User: The target is a helix-turn-helix domain-containing protein from Actinomycetes, possibly a single domain of it: MTSRQRPSAARPLSLAPSQAAPPALPQRYLSPEDVAALFGVPLETVYQWRRKRTGPPGFRVGRHLRYDPNAVAQWVADQTGEAA

The starting design is a 93-residue minibinder: SNYLKEFEDDPEFLKDARELIDAPGGDMKEFYRNLKHIMLKAFALEDEKMLMAWFEILKKYGFDDLVRQIERYLKEGDEDKIIALLDRLADAA

Here is the predicted structure of the unmutated complex.
């Protein structure tokens, strides 16, 4: 995976079950800063999660770390026991 | 010719370098905190070339001994000791 490619193929969400929202809006992935703000933790905590292989799942796009909002939401559900 | 050249077009790297070297606020406590942030990012990305670029910067500014200690911990696979070292240095500064 490198900066020469983009991983954001239109796979997982164009036709996902959460069809309450219109599909025309581009999917936006979260940055580590967005994740830190979402959980109210310092950015360093998000980086610590990544290197210790804990916290919400993320992935690399070149030299950037990104998070799928749906995967983050699922991780939260798993932590709280509020699985749908 | 060096690892820094690979990052000269990376705006996030350049921002981090300016904050580290120009030391906003001008004290060593902030320097070690910025360095910790930089190392944590590099570890999270598993980017060895980025680490080597940071080591080149640190050596240029006279932190050769710190780099040697960090490299020793990396060879041992012990990133936690690196973070603890930087925390101690910031606290002592």
């Amino acid at each position: 995976m490198t900066s020469r490619q983009r991983p954001s193929a239109a796979r997982p969400l164009s036709l996902a079950p959460s069809q309450a929202a219109p599909p025309a809006l581009p999917q936006r992935y979260l940055s580590p800063e967005d994740v830190a703000a979402l959980f109210g933790v310092p950015l360093e905590t998000v980086y610590q999660w990544r290197r210790k292989r804990t916290g919400p799942p993320g992935f690399r796009v070149g030299r950037h770390l990104r998070y799928d909002p749906n995967a983050v939401a699922q991780w939260v559900a798993d932590q709280t026991g509020e699985a749908a | 010719s060096n690892y820094l050249k690979e990052f000269e077009d990376d705006p996030e790297f350049l921002k981090d370098a300016r904050e580290l070297i120009d030391a906003p606020g001008g004290d060593m406590k902030e320097f070690y905190r910025n360095l910790k942030h930089i190392m944590l990012k590099a570890f999270a990305l598993e980017d060895e070339k980025m680490l080597m670029a940071w080591f080149e910067i640190l050596k240029k500014y006279g932190f050769d001994d710190l780099v040697r200690q960090i490299e020793r911990y990396l060879k041992e696979g012990d990133e936690d000791k690196i973070i603890a070292l930087l925390d101690r240095l910031a606290d002592a500064a």

How does it sit on the target?

Expert: Binder helix 3 supplies most of the interface. Its Leu40, Lys41 and Ala44 gather around target Tyr47, Lys36 pairs with target Glu44, and Leu45 lies against target Arg63, His64 and Leu65. On one flank, binder Glu6, Phe7 and Asp10 meet target Arg63. On the other, binder Phe43 joins Glu79 and Asp80 of helix 6 around target Arg51. All structures and binding effects discussed here are computed, not measured.

User: What does E46L do in the first round?

Expert: Binder Glu46, in the loop after helix 3, only grazes target Arg53 and Arg60. The substitution is predicted to be deleterious. No reliable binding pose emerges, though losing a negative charge near two arginines may be the cost. The starting design remains the parent, the design each round builds on.

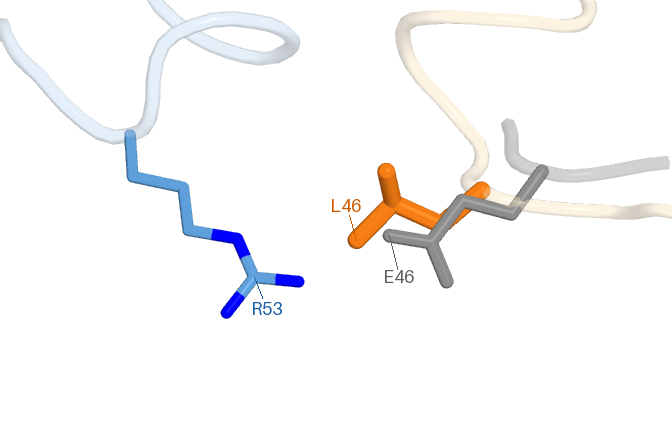
E46L near target Arg53, with the old side chain in gray, the new one in orange and the target in blue. In every panel, a dashed line is a polar contact in that particular model; only those that persist from model to model count as bonds in the text.

User: What about E6R/E46Y/D80E?

Expert: Besides changing Glu46, this replaces binder Glu6, which has a backbone hydrogen bond with target Arg63, and Asp80, which forms salt bridges with target Arg51 and Lys52. Predicted affinity falls. The variant's placement is uncertain. An arginine near target Arg63 could be repelled, but the three effects cannot be separated.

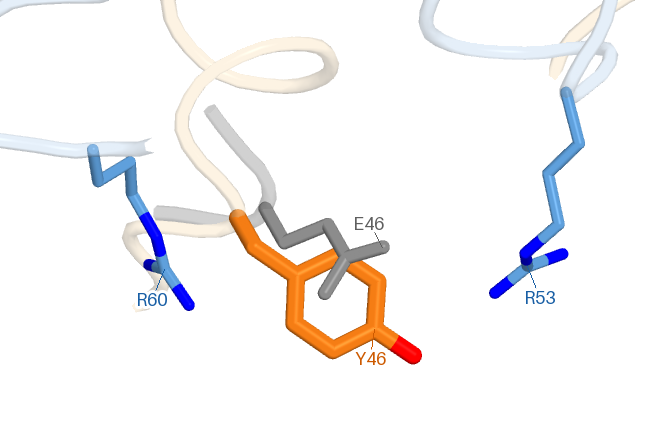
E46Y beside target Arg53 and Arg60.

User: How does K41I/E79W fare?

Expert: Binder Lys41 rests against target Tyr47, and Glu79 makes a salt bridge with target Arg51. The predicted effect is strongly negative, with no trustworthy pose to inspect. Exchanging two flexible, charged residues for hydrophobic ones removes the ion pair and may fit this polar surface poorly.

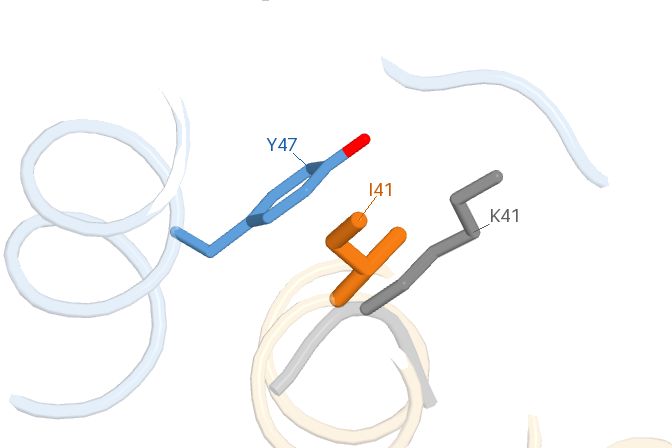
K41I beside target Tyr47, with the variant laid onto the parent's pose.

User: And L40F on its own?

Expert: Binder Leu40 nestles among Glu44, Tyr47 and Gln48 on the target helix. Phenylalanine here is predicted to be deleterious. Its contacts cannot be assigned reliably, but the rigid ring is plausibly too large for a space that leucine fits.

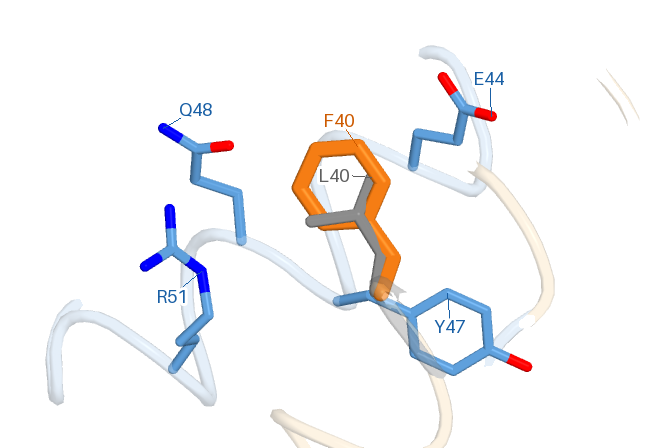
L40F among target Glu44, Tyr47, Gln48 and Arg51.

User: What happens with F7Y/L40K?

Expert: The same leucine changes along with binder Phe7, which leans on target Arg63. Predicted affinity falls sharply, and the complex has no dependable arrangement. Lysine might seem a partner for target Glu44, but partly burying a charge in place of leucine probably costs more than it returns. The new tyrosine may also contribute.

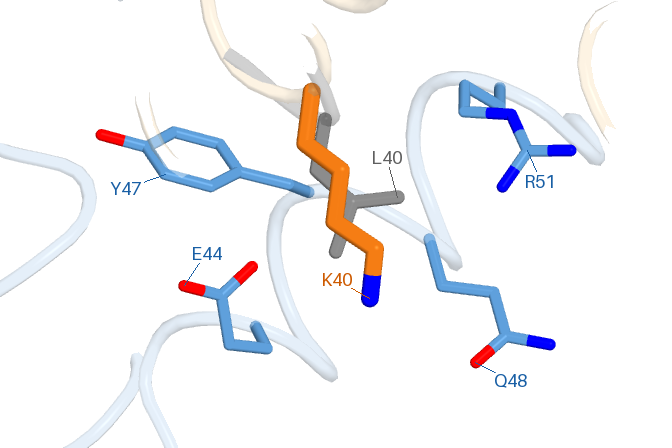
L40K with target Glu44, Tyr47, Gln48 and Arg51.

User: What does E6D/F43M/E79K give?

Expert: Binder Glu6 meets target Arg63, while Phe43 and Glu79 both lie against target Arg51. The predicted effect is negative, and the pose is unresolved. One possible reason is that Arg51 loses an aromatic neighbour and faces a positive charge in place of its salt-bridge partner.

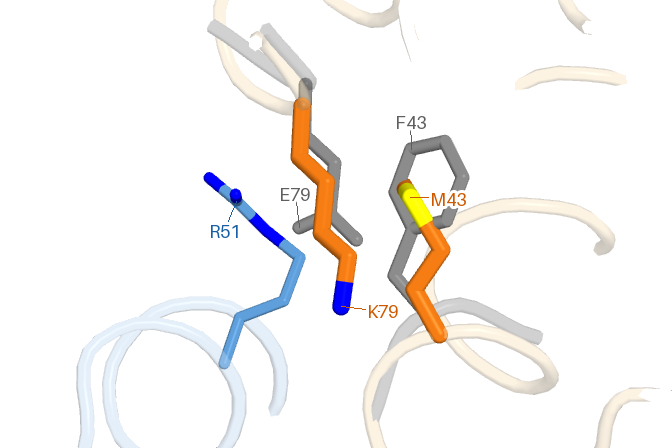
E79K and F43M around target Arg51.

User: And K41R/I83V?

Expert: Binder Lys41 contacts target Tyr47, and Ile83 in helix 6 brushes target Gln48 and Arg51. Although both substitutions are conservative, the pair is predicted to be deleterious. Without a credible pose, contacts cannot explain why. The parent is still the starting design.

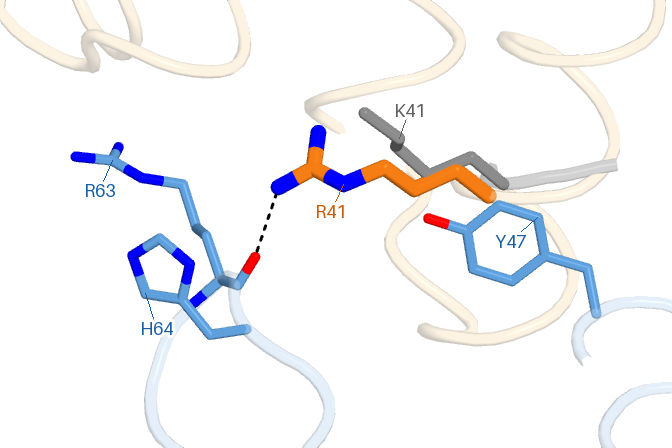
K41R near target Tyr47, Arg63 and His64.

User: What comes of E12S?

Expert: Binder Glu12, in helix 2, makes only glancing contact with target His64. The substitution is predicted to be neutral and is not kept. Serine has no lasting contact with the target, which suggests this peripheral position contributes little.

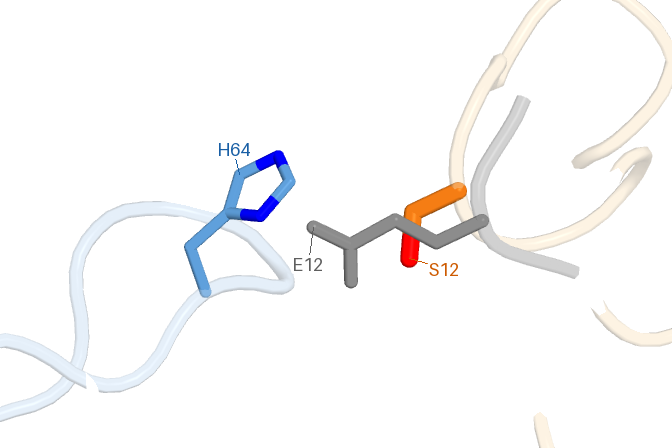
E12S near target His64.

User: How about F43W/E79Q?

Expert: Binder Phe43 and Glu79 both flank target Arg51, the latter through a salt bridge. Predicted affinity rises, and this variant becomes the parent. Trp43 lies against the arginine, while Gln79 keeps close contact and hydrogen-bonds to it. A broader ring may suit the flat guanidinium group, although neither substitution is tested alone. In this combination, the salt bridge from position 79 appears dispensable.

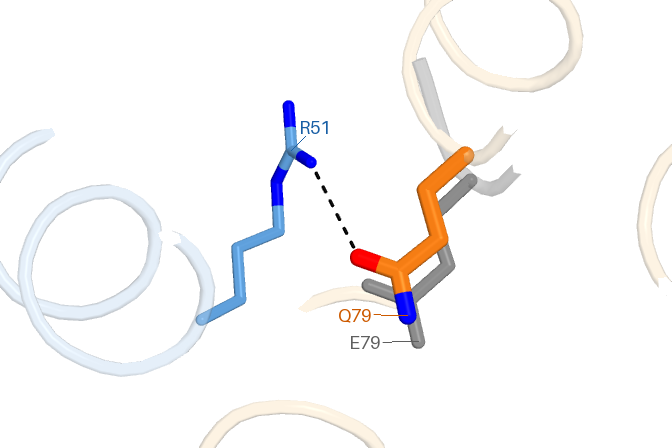
E79Q beside target Arg51.

User: What does H37V/D80W do to that parent?

Expert: Binder His37 in helix 3 skims target Leu43, Glu44 and Tyr47, and Asp80 pairs with target Arg51. The predicted effect is negative, so the parent stands. Val37 settles against target Leu43 and Tyr47, Trp80 against Lys52, and binder Glu12 against His64. However, the salt bridge disappears, binder Trp43 and Gln79 lose their packing with Arg51, and Ala44 loses its backbone hydrogen bond with target Arg50. Those losses seem to outweigh the new contacts.

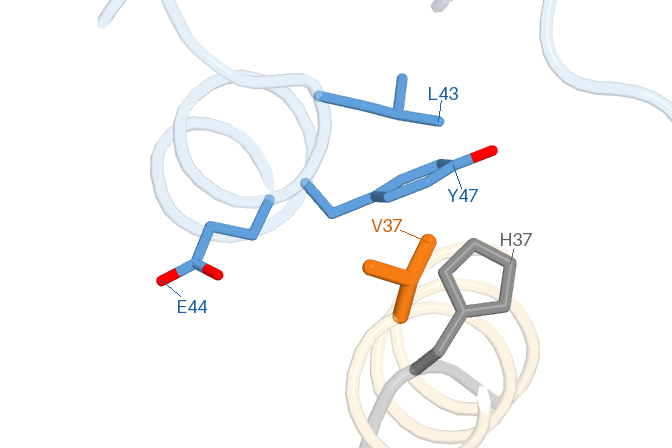
H37V with target Leu43, Glu44 and Tyr47.

User: What about I38N?

Expert: Binder Ile38 belongs to helix 3 but has no persistent contact with the target. The substitution is predicted to be beneficial and is carried forward. Asn38 does not engage the target either, so the contacts leave this gain unexplained.

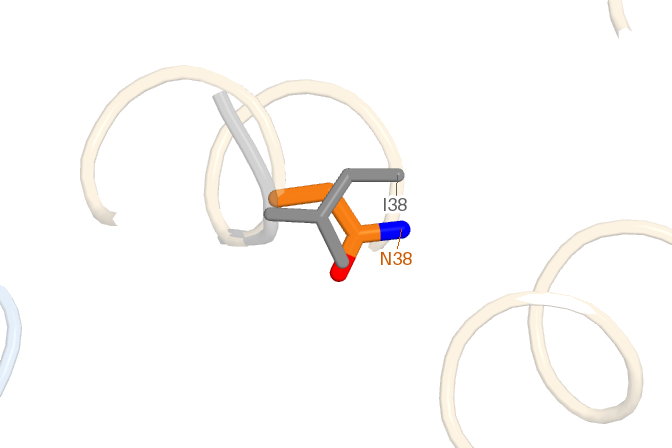
I38N on the binder, with no target residue close enough to draw.

User: And K41A?

Expert: Binder Lys41 lies along target Tyr47. Predicted affinity falls with alanine, and lysine stays. Ala41 still reaches the tyrosine, but a methyl group presumably covers less of the ring than lysine's long hydrocarbon stem does.

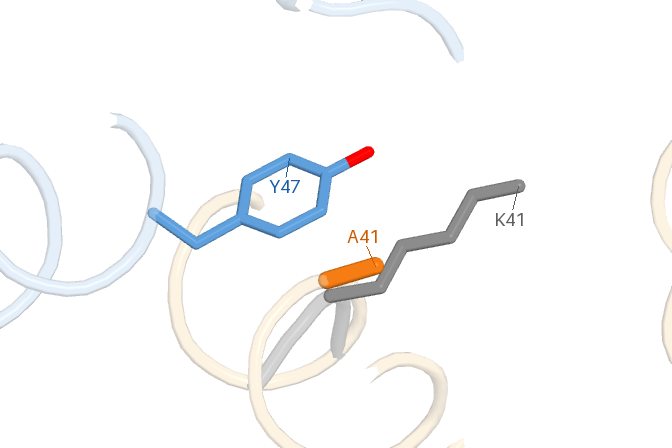
K41A beside target Tyr47.

User: What is the effect of L45G?

Expert: In this parent, binder Leu45 at the end of helix 3 fits against target Arg60, Arg63, His64 and Leu65, with a backbone hydrogen bond to Arg60. Glycine is predicted to be deleterious and is not adopted. The hydrogen bond survives, but all the side-chain packing goes, suggesting that leucine's bulk matters. Glycine may also loosen the helix end.

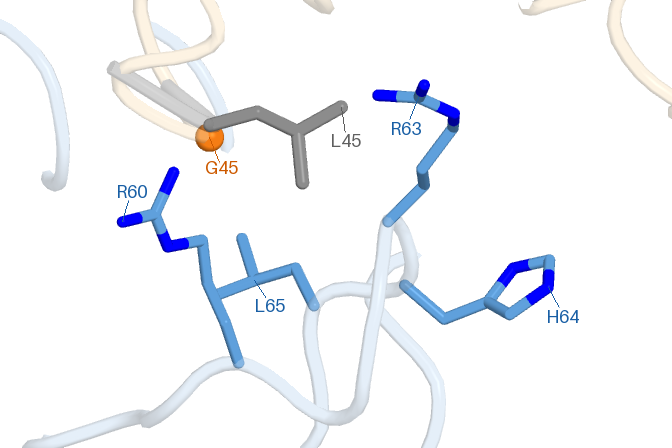
L45G among target Arg60, Arg63, His64 and Leu65.

User: How does the round with E12S/K41R/E46W turn out?

Expert: Binder Glu12 now rests on target His64, Lys41 lies on Tyr47, and Glu46 just reaches Arg60. The predicted effect is positive, and all three substitutions enter the parent. Ser12 gives up the His64 contact. Arg41 stays on Tyr47 and adds a hydrogen bond to the backbone of target Arg63. Trp46 lies against target Arg50 and Arg53 and hydrogen-bonds to the Arg50 backbone, while binder Asp47 gains contact with target Arg60.

Arginine and tryptophan each combine a broad surface with a hydrogen-bond donor, which may explain the gain. Leucine at 46 cannot make that bond, and tyrosine places its donor differently. Still, no substitution earns the credit alone: E12S is predicted to be neutral in an earlier parent, and K41R deleterious when paired with I83V.

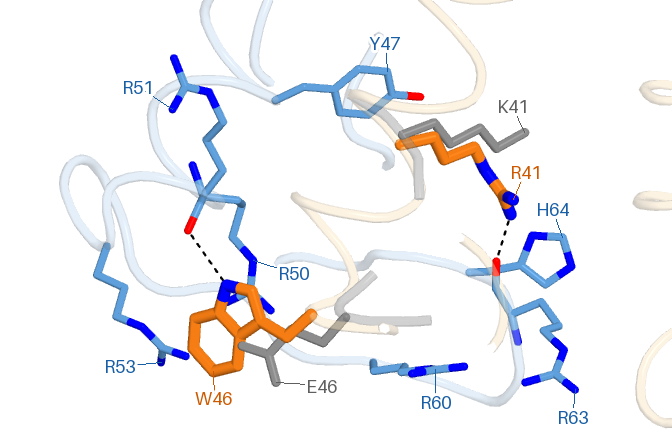
E46W and K41R with target residues including Tyr47, Arg50, Arg53 and Arg63.

User: What does Q79D do?

Expert: Binder Gln79 touches target Arg51 and hydrogen-bonds to it. Predicted affinity falls, so glutamine is retained. Asp79 remains against the arginine but forms neither that hydrogen bond nor a salt bridge, while binder Asp10 gains packing with target Arg63. Aspartate is probably too short for the right geometry, despite its complementary charge.

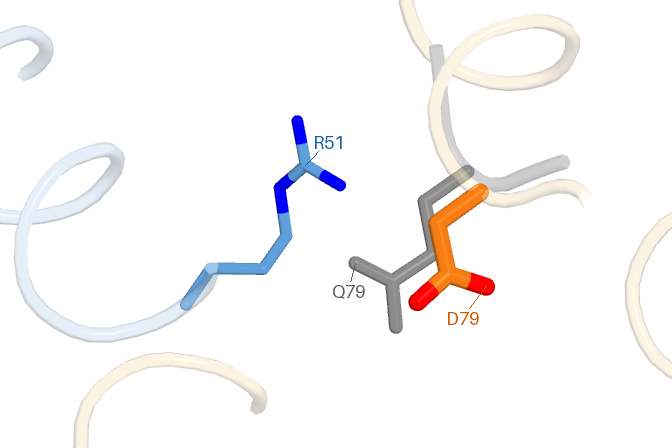
Q79D beside target Arg51.

User: And E6K/R41Q/A44Y?

Expert: Binder Glu6 is at the fringe of target Arg63, Arg41 spans target Tyr47 and the Arg63 backbone, and Ala44 tucks against target Tyr47 and Arg50. The combination is predicted to be strongly deleterious, leaving the parent unchanged. Lys6 has no stable target contact, Gln41 hydrogen-bonds to Arg63 but leaves Tyr47, and Tyr44 keeps alanine's partners. Binder Ser12 gains contact with Arg63, but Phe7 loses it, and Lys36 loses both its packing and its salt bridge with target Glu44. Tyrosine's bulk may shift the whole binder, though the other substitutions could share responsibility.

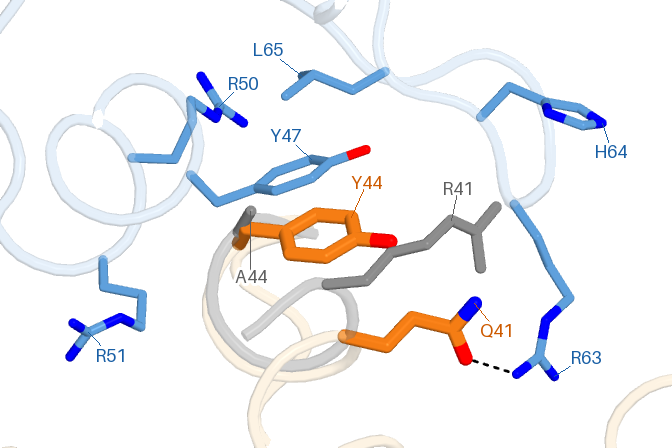
A44Y and R41Q with target residues including Tyr47, Arg50 and Arg63.

User: What about L51A?

Expert: Binder Leu51 sits in helix 4, without sustained contact with the target. Predicted affinity rises, and the substitution joins the parent. Ala51 also stays off the target, but binder Asp10 now presses against target Arg63, and Ile83 against target Arg51. The smaller side chain may let the binder's helices settle differently.

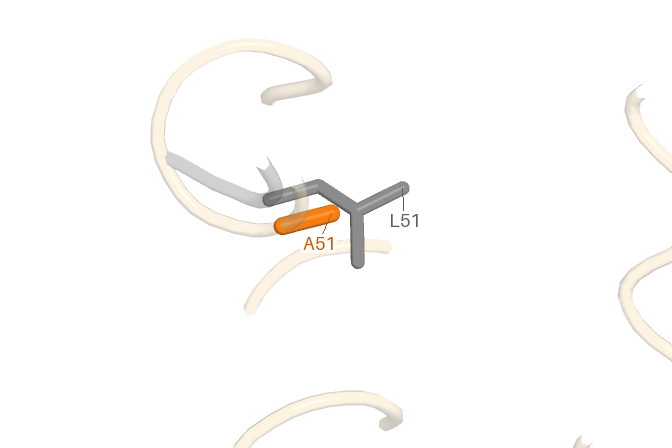
L51A on the binder, with no target residue near enough to show.

User: Which design comes out best overall?

Expert: The one carrying E12S/I38N/K41R/F43W/E46W/L51A/E79Q. It is predicted to be far better than the start, and its interface is modelled with confidence.

Its sequence is: SNYLKEFEDDPSFLKDARELIDAPGGDMKEFYRNLKHNMLRAWALWDEKMAMAWFEILKKYGFDDLVRQIERYLKEGDQDKIIALLDRLADAA

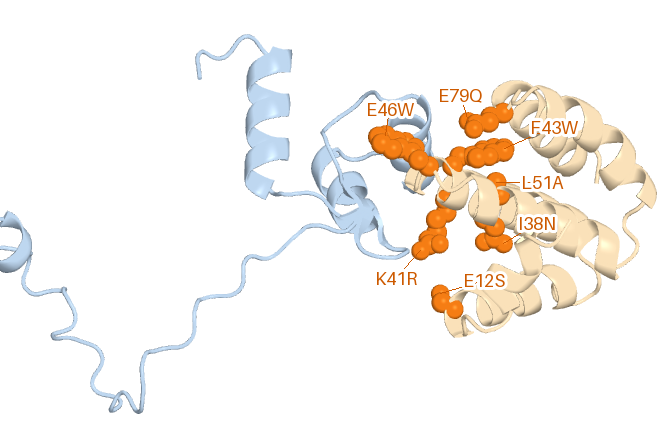
The whole final complex, with the target in pale blue, the binder in pale orange and side chains that differ from the start as orange spheres.

User: So what does this target want from a binder?

Expert: The predictions favor a helix fitted closely against target Tyr47, with leucine at binder position 40, a long side chain such as arginine at 41 and probably a small one at 44. Binder Leu45 covers the patch formed by target Arg60, Arg63, His64 and Leu65, and Lys36 pairs with target Glu44.

The target's arginines appear to suit aromatic surfaces combined with well-placed polar partners. Target Arg51 takes binder Trp43, Gln79 and Asp80, target Arg50 and Arg53 take Trp46, target Arg60 takes Asp47, and target Arg63 takes Phe7 and Asp10. Away from direct contact, the predictions prefer binder Asn38 and Ala51.

They disfavor phenylalanine at binder position 40, trimming 41 or 45, leucine at 46 and aspartate at 79. Lysine at 40 or 79 and large aromatics at 44, 79 or 80 also look risky, although that evidence comes only from combined substitutions.